The target is a YfcL family protein from Colwelliaceae.

Target sequence: MLLENVNTLEQLSQYFDSIVELENDDLLFASSYLRGFIEVAAVDFGDDEQPLSERLAQKVSEQLQIARSELNPNDQQIVSHFWQTLQPAFA

Starting nanobody sequence: QLQLVESGGGLVQAGGSMRLSCAASGSARVIWSGWHRQAPGKQRELVAAINAGGTYYDDSVKGRFTISRDNTKNTVYLQMNSLKVEDTAVYYCARGVIEGGSRATYWGQGTQVTVSS

The predicted pose of the binder on its target:
């Protein structure tokens, strides 16, 4: 599944399912961590059919920043890099 | 600290089914939960995982195994159907957590699953 085809929250969920490799500990961690923040933030924006939006992405980024101290710098970088790769879908 | 206890393993005939359970006690910020297995002479491998939004499976078990959870019991399950002799292994539940600013993995003690032909 290609990121360019992801426009809704449900499609983003399918995208996550398509890219996670169980052998890749960093990816399993980063996707699992980020997915929790997206799911919580998305509650205020609609159901699973909601279009992904810049406002949703901004809320997720704000919550990640608030929580950043729970991760060491290396893990912060891994999560931040993965989150940055997803931003095109939230345009 | 988190403690994990597996149950439900044992002997089953090929083609049969079995459900493993992993109950947790204690507290930690859990990011993912999963099941690993280690067959004789092989390395431990992650076969299924679950997080806030999805479930993930190794190709060798896809369509036959189902991971699920019951948050009210703090328990994660592995339903194993259409079992094959090659599924014989010690199965370990695991949880990926954040503790003290770092990732950590907690492991159960393991439960033996033996699939006879």

Every structure and outcome described here comes from computation, and none from measurement.

## Round 1: position 98

The first mutation is I to Y at position 98 in the binder's CDR3, where isoleucine rests against target F29, Y33, E70 and L71. The variant scores far below the starting design, which remains the running best. It cannot be placed on the target with confidence, so contacts offer no explanation.

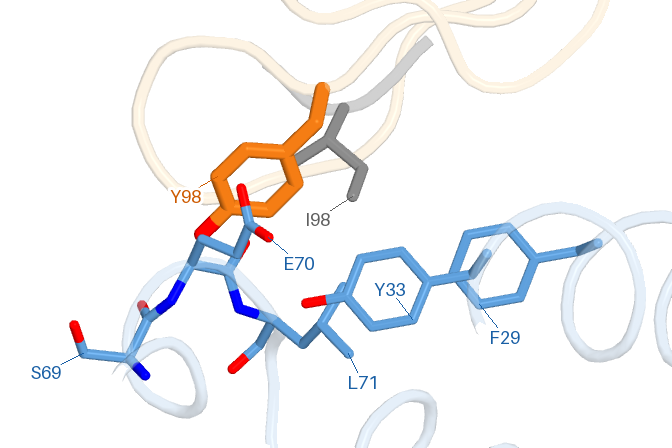
I to Y at position 98, overlaid on the earlier pose, with the old side chain gray, the new one orange and target F29, Y33, E70 and L71 blue. Each close-up shows one of several predicted models, with close polar atoms joined by dashes; a bond that most other predictions lack is treated as absent in the text.

## Round 2: position 51

In CDR2, N to D at position 51 replaces a residue that touches and hydrogen-bonds to target S32. Predicted affinity increases, and D51 is carried forward. Aspartate keeps both interactions, while binder Y56 gains contact with target L28. The negative charge probably suits the nearby target R35.

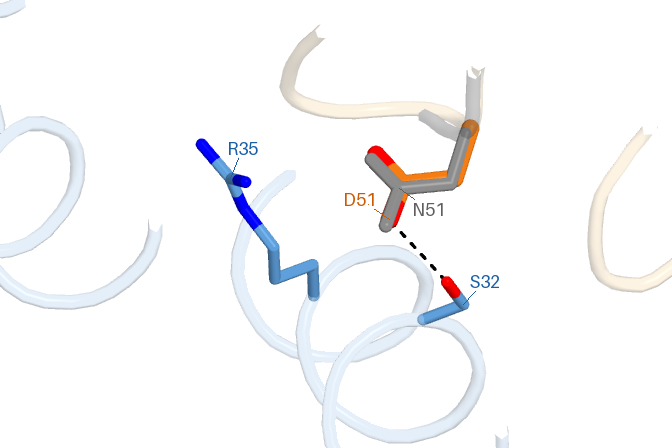
N to D at position 51, with target S32 and R35.

## Round 3: positions 98 and 103

I to N at position 98 is paired with R to Y at position 103. The isoleucine meets target F29, Y33, E70 and L71; the arginine lies against F29 and forms salt bridges with target D26 and D75. The pair scores far below the running best and is dropped. N98 hydrogen-bonds to the target E70 backbone, while Y103 touches F29 and bonds to D75 through its own backbone. The binder shifts, losing contacts with target L22 and R35. Lost charge and lost nonpolar packing may both contribute.

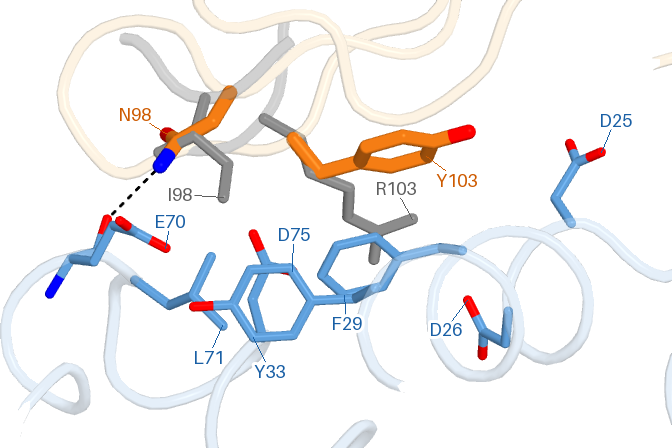
I to N at position 98 and R to Y at position 103, with target D26, F29, E70 and D75.

## Round 4: positions 101 and 103

G to K at position 101 accompanies R to F at position 103. The glycine shares a backbone-to-backbone hydrogen bond with target N72, and the arginine pairs with target D26 and D75. This variant is expected to be a much weaker binder and is set aside. No reliable pose emerges, and the two effects cannot be separated.

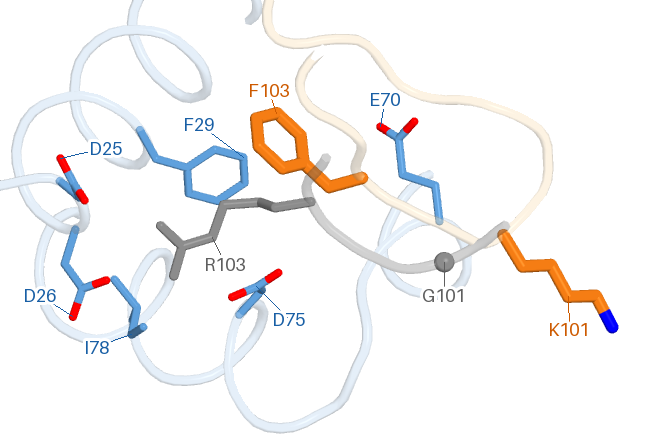
G to K at position 101 and R to F at position 103, overlaid on the earlier pose near target D26, F29, E70 and D75.

## Round 5: position 101

G to P at position 101 alters only the residue bonded to the target N72 backbone. Predicted affinity decreases sharply, so glycine stays. The binding geometry is uncertain, but proline lacks an amide hydrogen and restricts the backbone, either of which could disturb this loop.

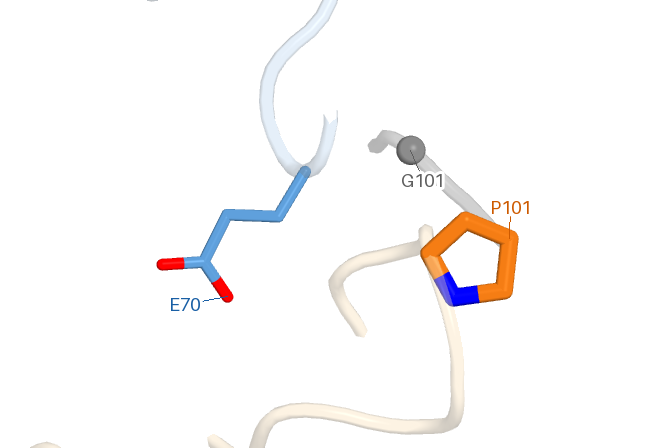
G to P at position 101, overlaid on the earlier pose near target E70.

## Round 6: position 98

I to Y at position 98 returns, now alongside binder D51, replacing the isoleucine against target F29, Y33, E70 and L71. The variant scores about level with the running best and is not retained. Tyrosine touches target F29, L71 and D75 and hydrogen-bonds to N72 and D75, while the bond from binder G101 to N72 rearranges. The new bonds may just offset the packing lost at target Y33 and E70. The contrast with round 1 suggests that the rest of the binder determines how tyrosine fares.

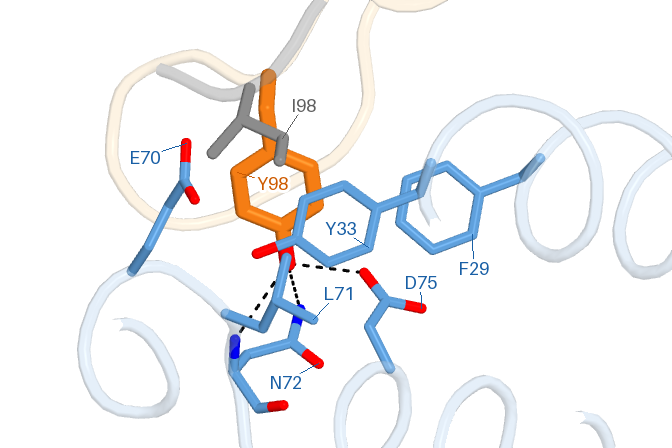
I to Y at position 98, with target F29, Y33, E70, L71, N72 and D75.

## Round 7: positions 31 and 102

I to Y at position 31 in CDR1 comes with S to T at position 102. The isoleucine sits against target F29, S32 and Y33, whereas the serine only grazes target N72. Predicted affinity decreases, and neither mutation is kept. Y31 retains only F29, T102 remains peripheral, and binder Y56 loses target L28. A poor fit of the larger ring is plausible, although it is not tested alone.

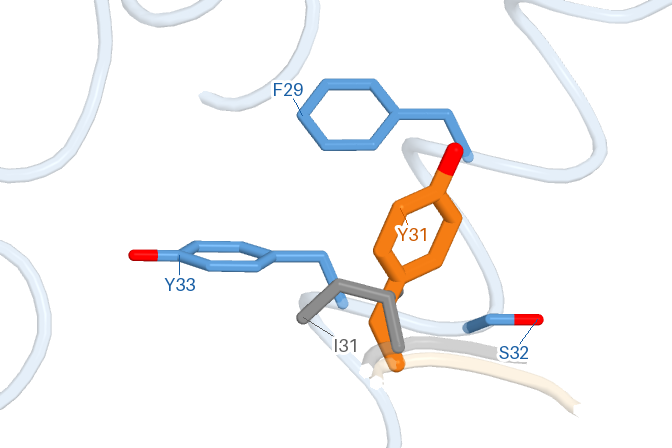
I to Y at position 31, with target F29, S32 and Y33.

## Round 8: position 55

T to P at position 55 changes a CDR2 residue in marginal contact with target D17. The result is expected to be a stronger binder and becomes the running best. Proline touches D17 just as lightly, so contacts do not explain the gain; it may steady the loop in a suitable shape.

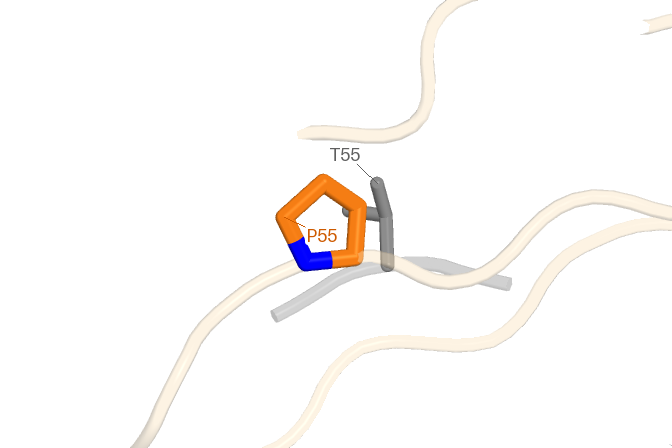
T to P at position 55, with no target residue near enough to show.

## Round 9: positions 56 and 98

Y to L at position 56 is combined with I to Y at position 98. Binder Y56 contacts target V20, L22 and L28 and hydrogen-bonds to R35, while I98 meets target F29, Y33, E70 and L71. The combination scores above the running best, and both mutations are carried forward.

L56 settles against target F16, D17, V20 and L22, and the backbone of binder Y57 gains a hydrogen bond to D17. Y98 makes the contacts seen in round 6 and also touches target E70. Since Y98 alone was neutral there, leucine's fit to a largely nonpolar patch probably matters, either by itself or together with the tyrosine.

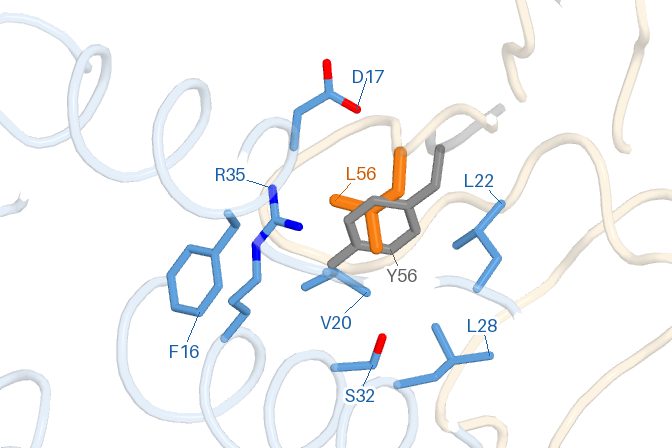
Y to L at position 56, with target F16, D17, V20, L22, L28 and R35.

## Round 10: position 103

R to L at position 103 replaces the side chain that lies on target F29 and bridges D26 and D75. A large decrease in predicted affinity follows, and arginine is retained. No dependable pose is found, but leucine cannot form salt bridges, which suggests that nonpolar bulk is insufficient here.

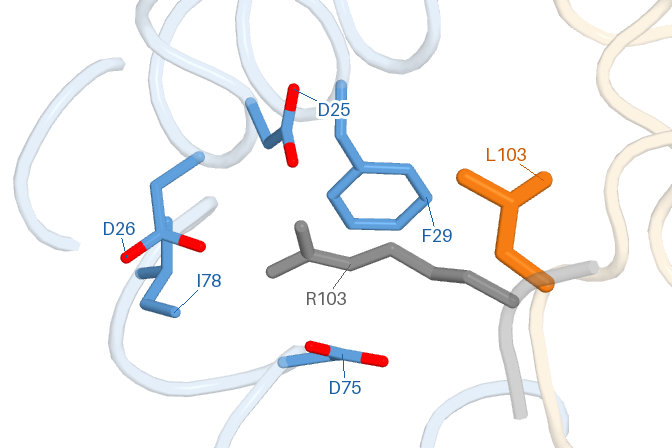
R to L at position 103, overlaid on the earlier pose near target D26, F29 and D75.

## Round 11: position 53

G to L at position 53 adds a side chain where the binder's backbone hydrogen-bonds to target S13 and R35. The variant scores below the running best and is discarded. Leucine reaches target R35, I38 and E39, but both bonds are lost, with binder G54 now bonding to R35 instead. The added packing apparently fails to repay the disturbed backbone.

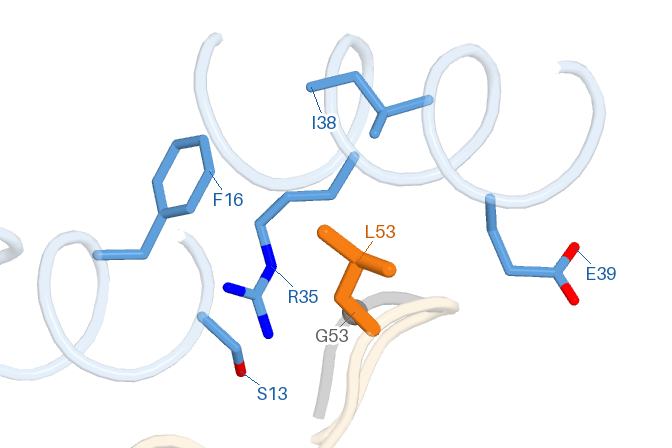
G to L at position 53, with target S13, R35, I38 and E39.

## Round 12: position 55

P to R at position 55 exchanges the proline that brushes target D17. A much weaker binder is expected, so proline stays. Arginine only skims target D17 and R35, while binder A52, L56 and Y57 lose their respective contacts with target E39, F16 and D17. Such scattered losses fit a role for proline in shaping CDR2.

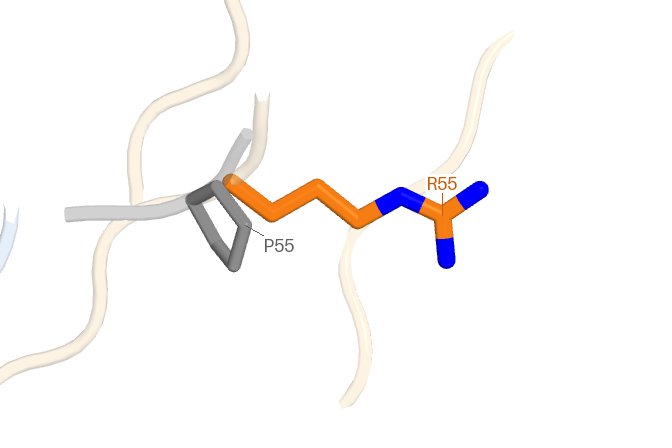
P to R at position 55, with no target residue close enough to draw.

## Round 13: position 103

R to G at position 103 removes the side chain engaging target D26, F29 and D75. This variant scores far below the running best and is not kept. Its placement is unresolved, as with leucine, and the loss of positive charge is the likeliest shared cause.

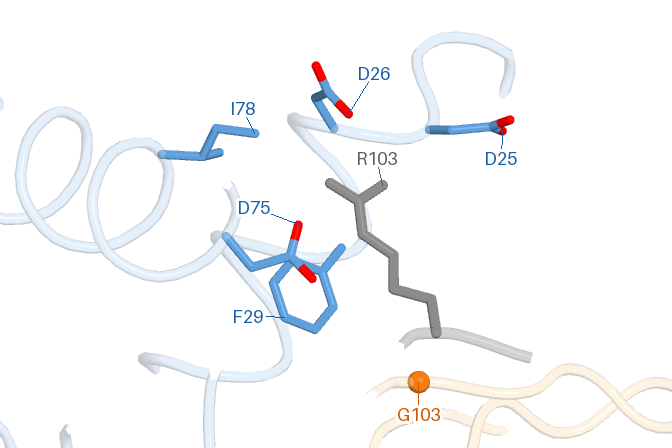
R to G at position 103, overlaid on the earlier pose near target D26, F29 and D75.

## Round 14: position 54

G to E at position 54 affects a residue that lightly touches target R35. Predicted affinity decreases greatly, and glycine remains. Glutamate makes only glancing contact with target S13, D17 and R35. Binder W32 and D51 lose packing against target S32 and R35, respectively, and binder G53 loses its bond to S13. Loop distortion or repulsion from D17 could be responsible.

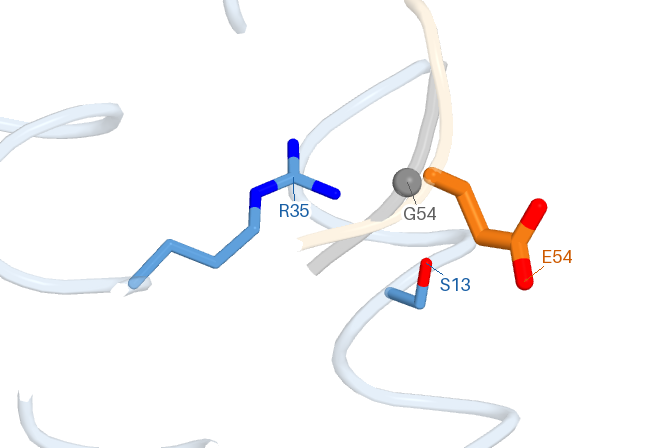
G to E at position 54, with target S13 and R35.

## Round 15: positions 32 and 98

W to Q at position 32 is joined by Y to I at position 98. The tryptophan rests on target L28 and S32, and the tyrosine's contacts include hydrogen bonds to target N72 and D75. The pair scores far below the running best and is dropped. Q32 keeps L28 and hydrogen-bonds to S32, while I98 meets target F29, E70 and L71 without tyrosine's bonds. Binder I31, D51 and A52 also lose packing. Either smaller side chain might loosen the interface.

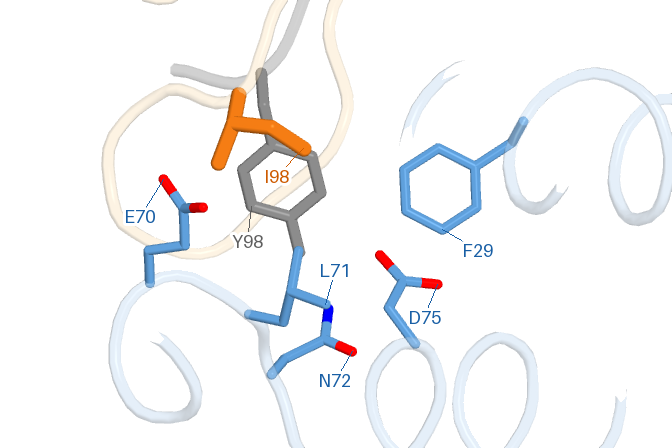
Y to I at position 98, with target F29, E70, L71, N72 and D75.

## Round 16: position 51

D to N at position 51 reverts an aspartate that now forms a salt bridge with target R35 as well as bonding to S32. Predicted affinity decreases, so D51 is kept. Asparagine preserves the S32 interactions but loses R35, and other CDR2 contacts with target S13, F16 and E39 disappear. Together with round 2, this points to the value of the negative charge.

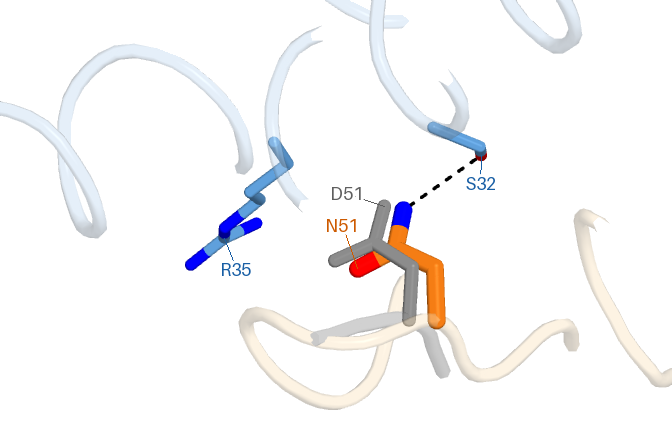
D to N at position 51, with target S32 and R35.

## Round 17: positions 32 and 51

W to F at position 32, which touches target L28 and S32, is combined with D to N at position 51, which engages target S32 and R35. The variant is expected to be a far weaker binder and is set aside. F32 keeps tryptophan's partners, while N51 again lacks the salt bridge. The drop exceeds that for N51 alone, suggesting an added cost from the smaller ring.

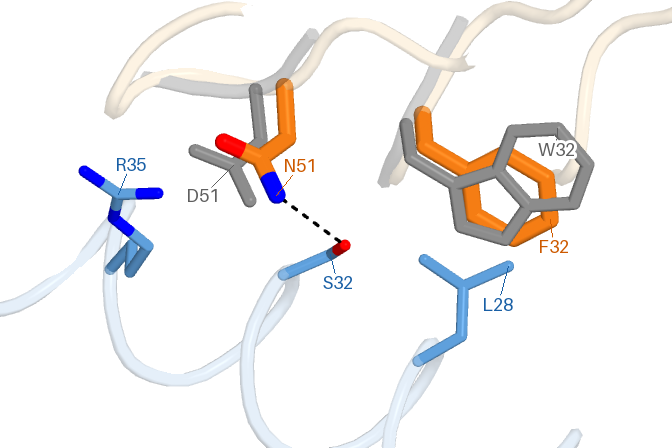
W to F at position 32 and D to N at position 51, with target L28, S32 and R35.

## Round 18: position 55

P to Y at position 55 places an aromatic ring where proline grazes target D17. Predicted affinity decreases steeply, leaving the running best unchanged. Tyrosine scarcely reaches target D17 and R35, and neighboring binder residues lose target S13, F16 and E39. As with threonine and arginine, the missing backbone constraint is a plausible explanation.

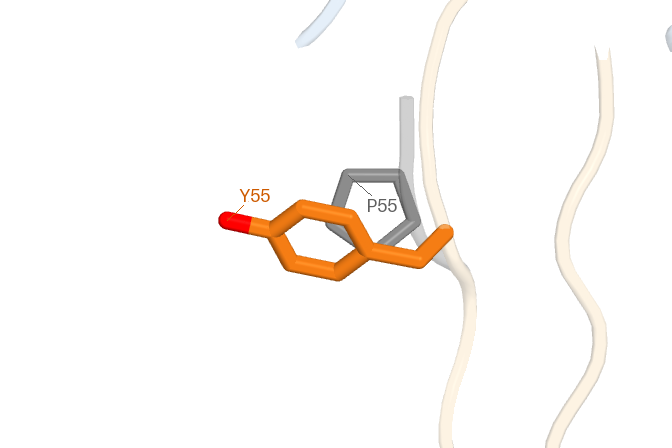
P to Y at position 55, with no target residue near enough to show.

## Round 19: positions 28 and 32

A to G at position 28 accompanies W to F at position 32. The alanine has no persistent target contact, while the tryptophan lies against target L28 and S32. The pair scores far below the running best and is not adopted. F32 keeps both partners, but binder I31, L56 and Y57 lose contacts with target F29, F16 and D17, respectively. The smaller ring, a more flexible CDR1, or both may be the cause.

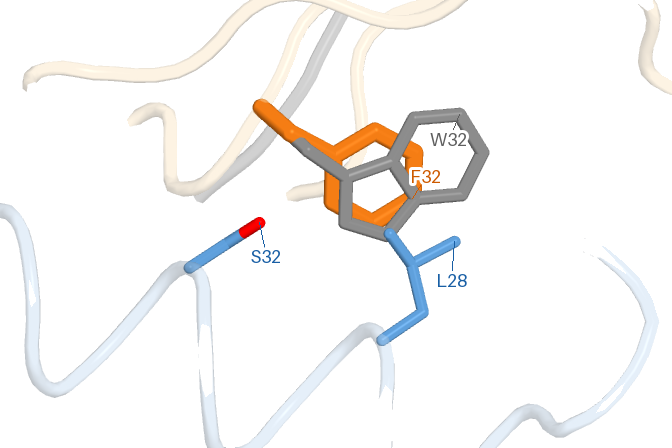
W to F at position 32, with target L28 and S32.

## The resulting design

The overall best design carries N to D at position 51, T to P at position 55, Y to L at position 56 and I to Y at position 98. It scores far above the starting nanobody, and its interface is predicted with confidence.

Final sequence: QLQLVESGGGLVQAGGSMRLSCAASGSARVIWSGWHRQAPGKQRELVAAIDAGGPLYDDSVKGRFTISRDNTKNTVYLQMNSLKVEDTAVYYCARGVYEGGSRATYWGQGTQVTVSS

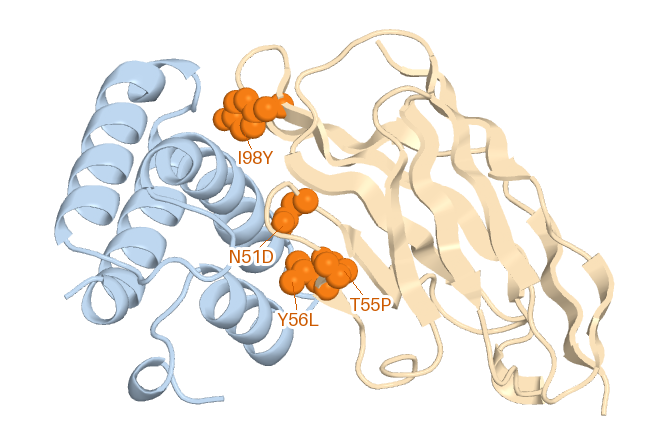
The final complex, with the target pale blue, the binder pale orange and the side chains that differ from the start as orange spheres.

The predictions favor a binder that complements the target's charges: arginine at position 103 for target D26 and D75, and aspartate at position 51 for target R35. They also favor closely fitted nonpolar side chains, with binder I31 against target F29 and Y33, W32 against target L28 and S32, and L56 against target F16, V20 and L22. Position 98 appears to need a side chain that covers target F29 and L71; tyrosine adds hydrogen bonds there, although its value depends on the surrounding sequence.

Backbone shape also seems to matter, with proline preferred at binder position 55 and glycine at positions 53, 54 and 101. The predictions argue against removing either charge, replacing that proline or putting bulky residues in place of those glycines. They also disfavor a smaller side chain at position 32, though that evidence comes only from paired mutations.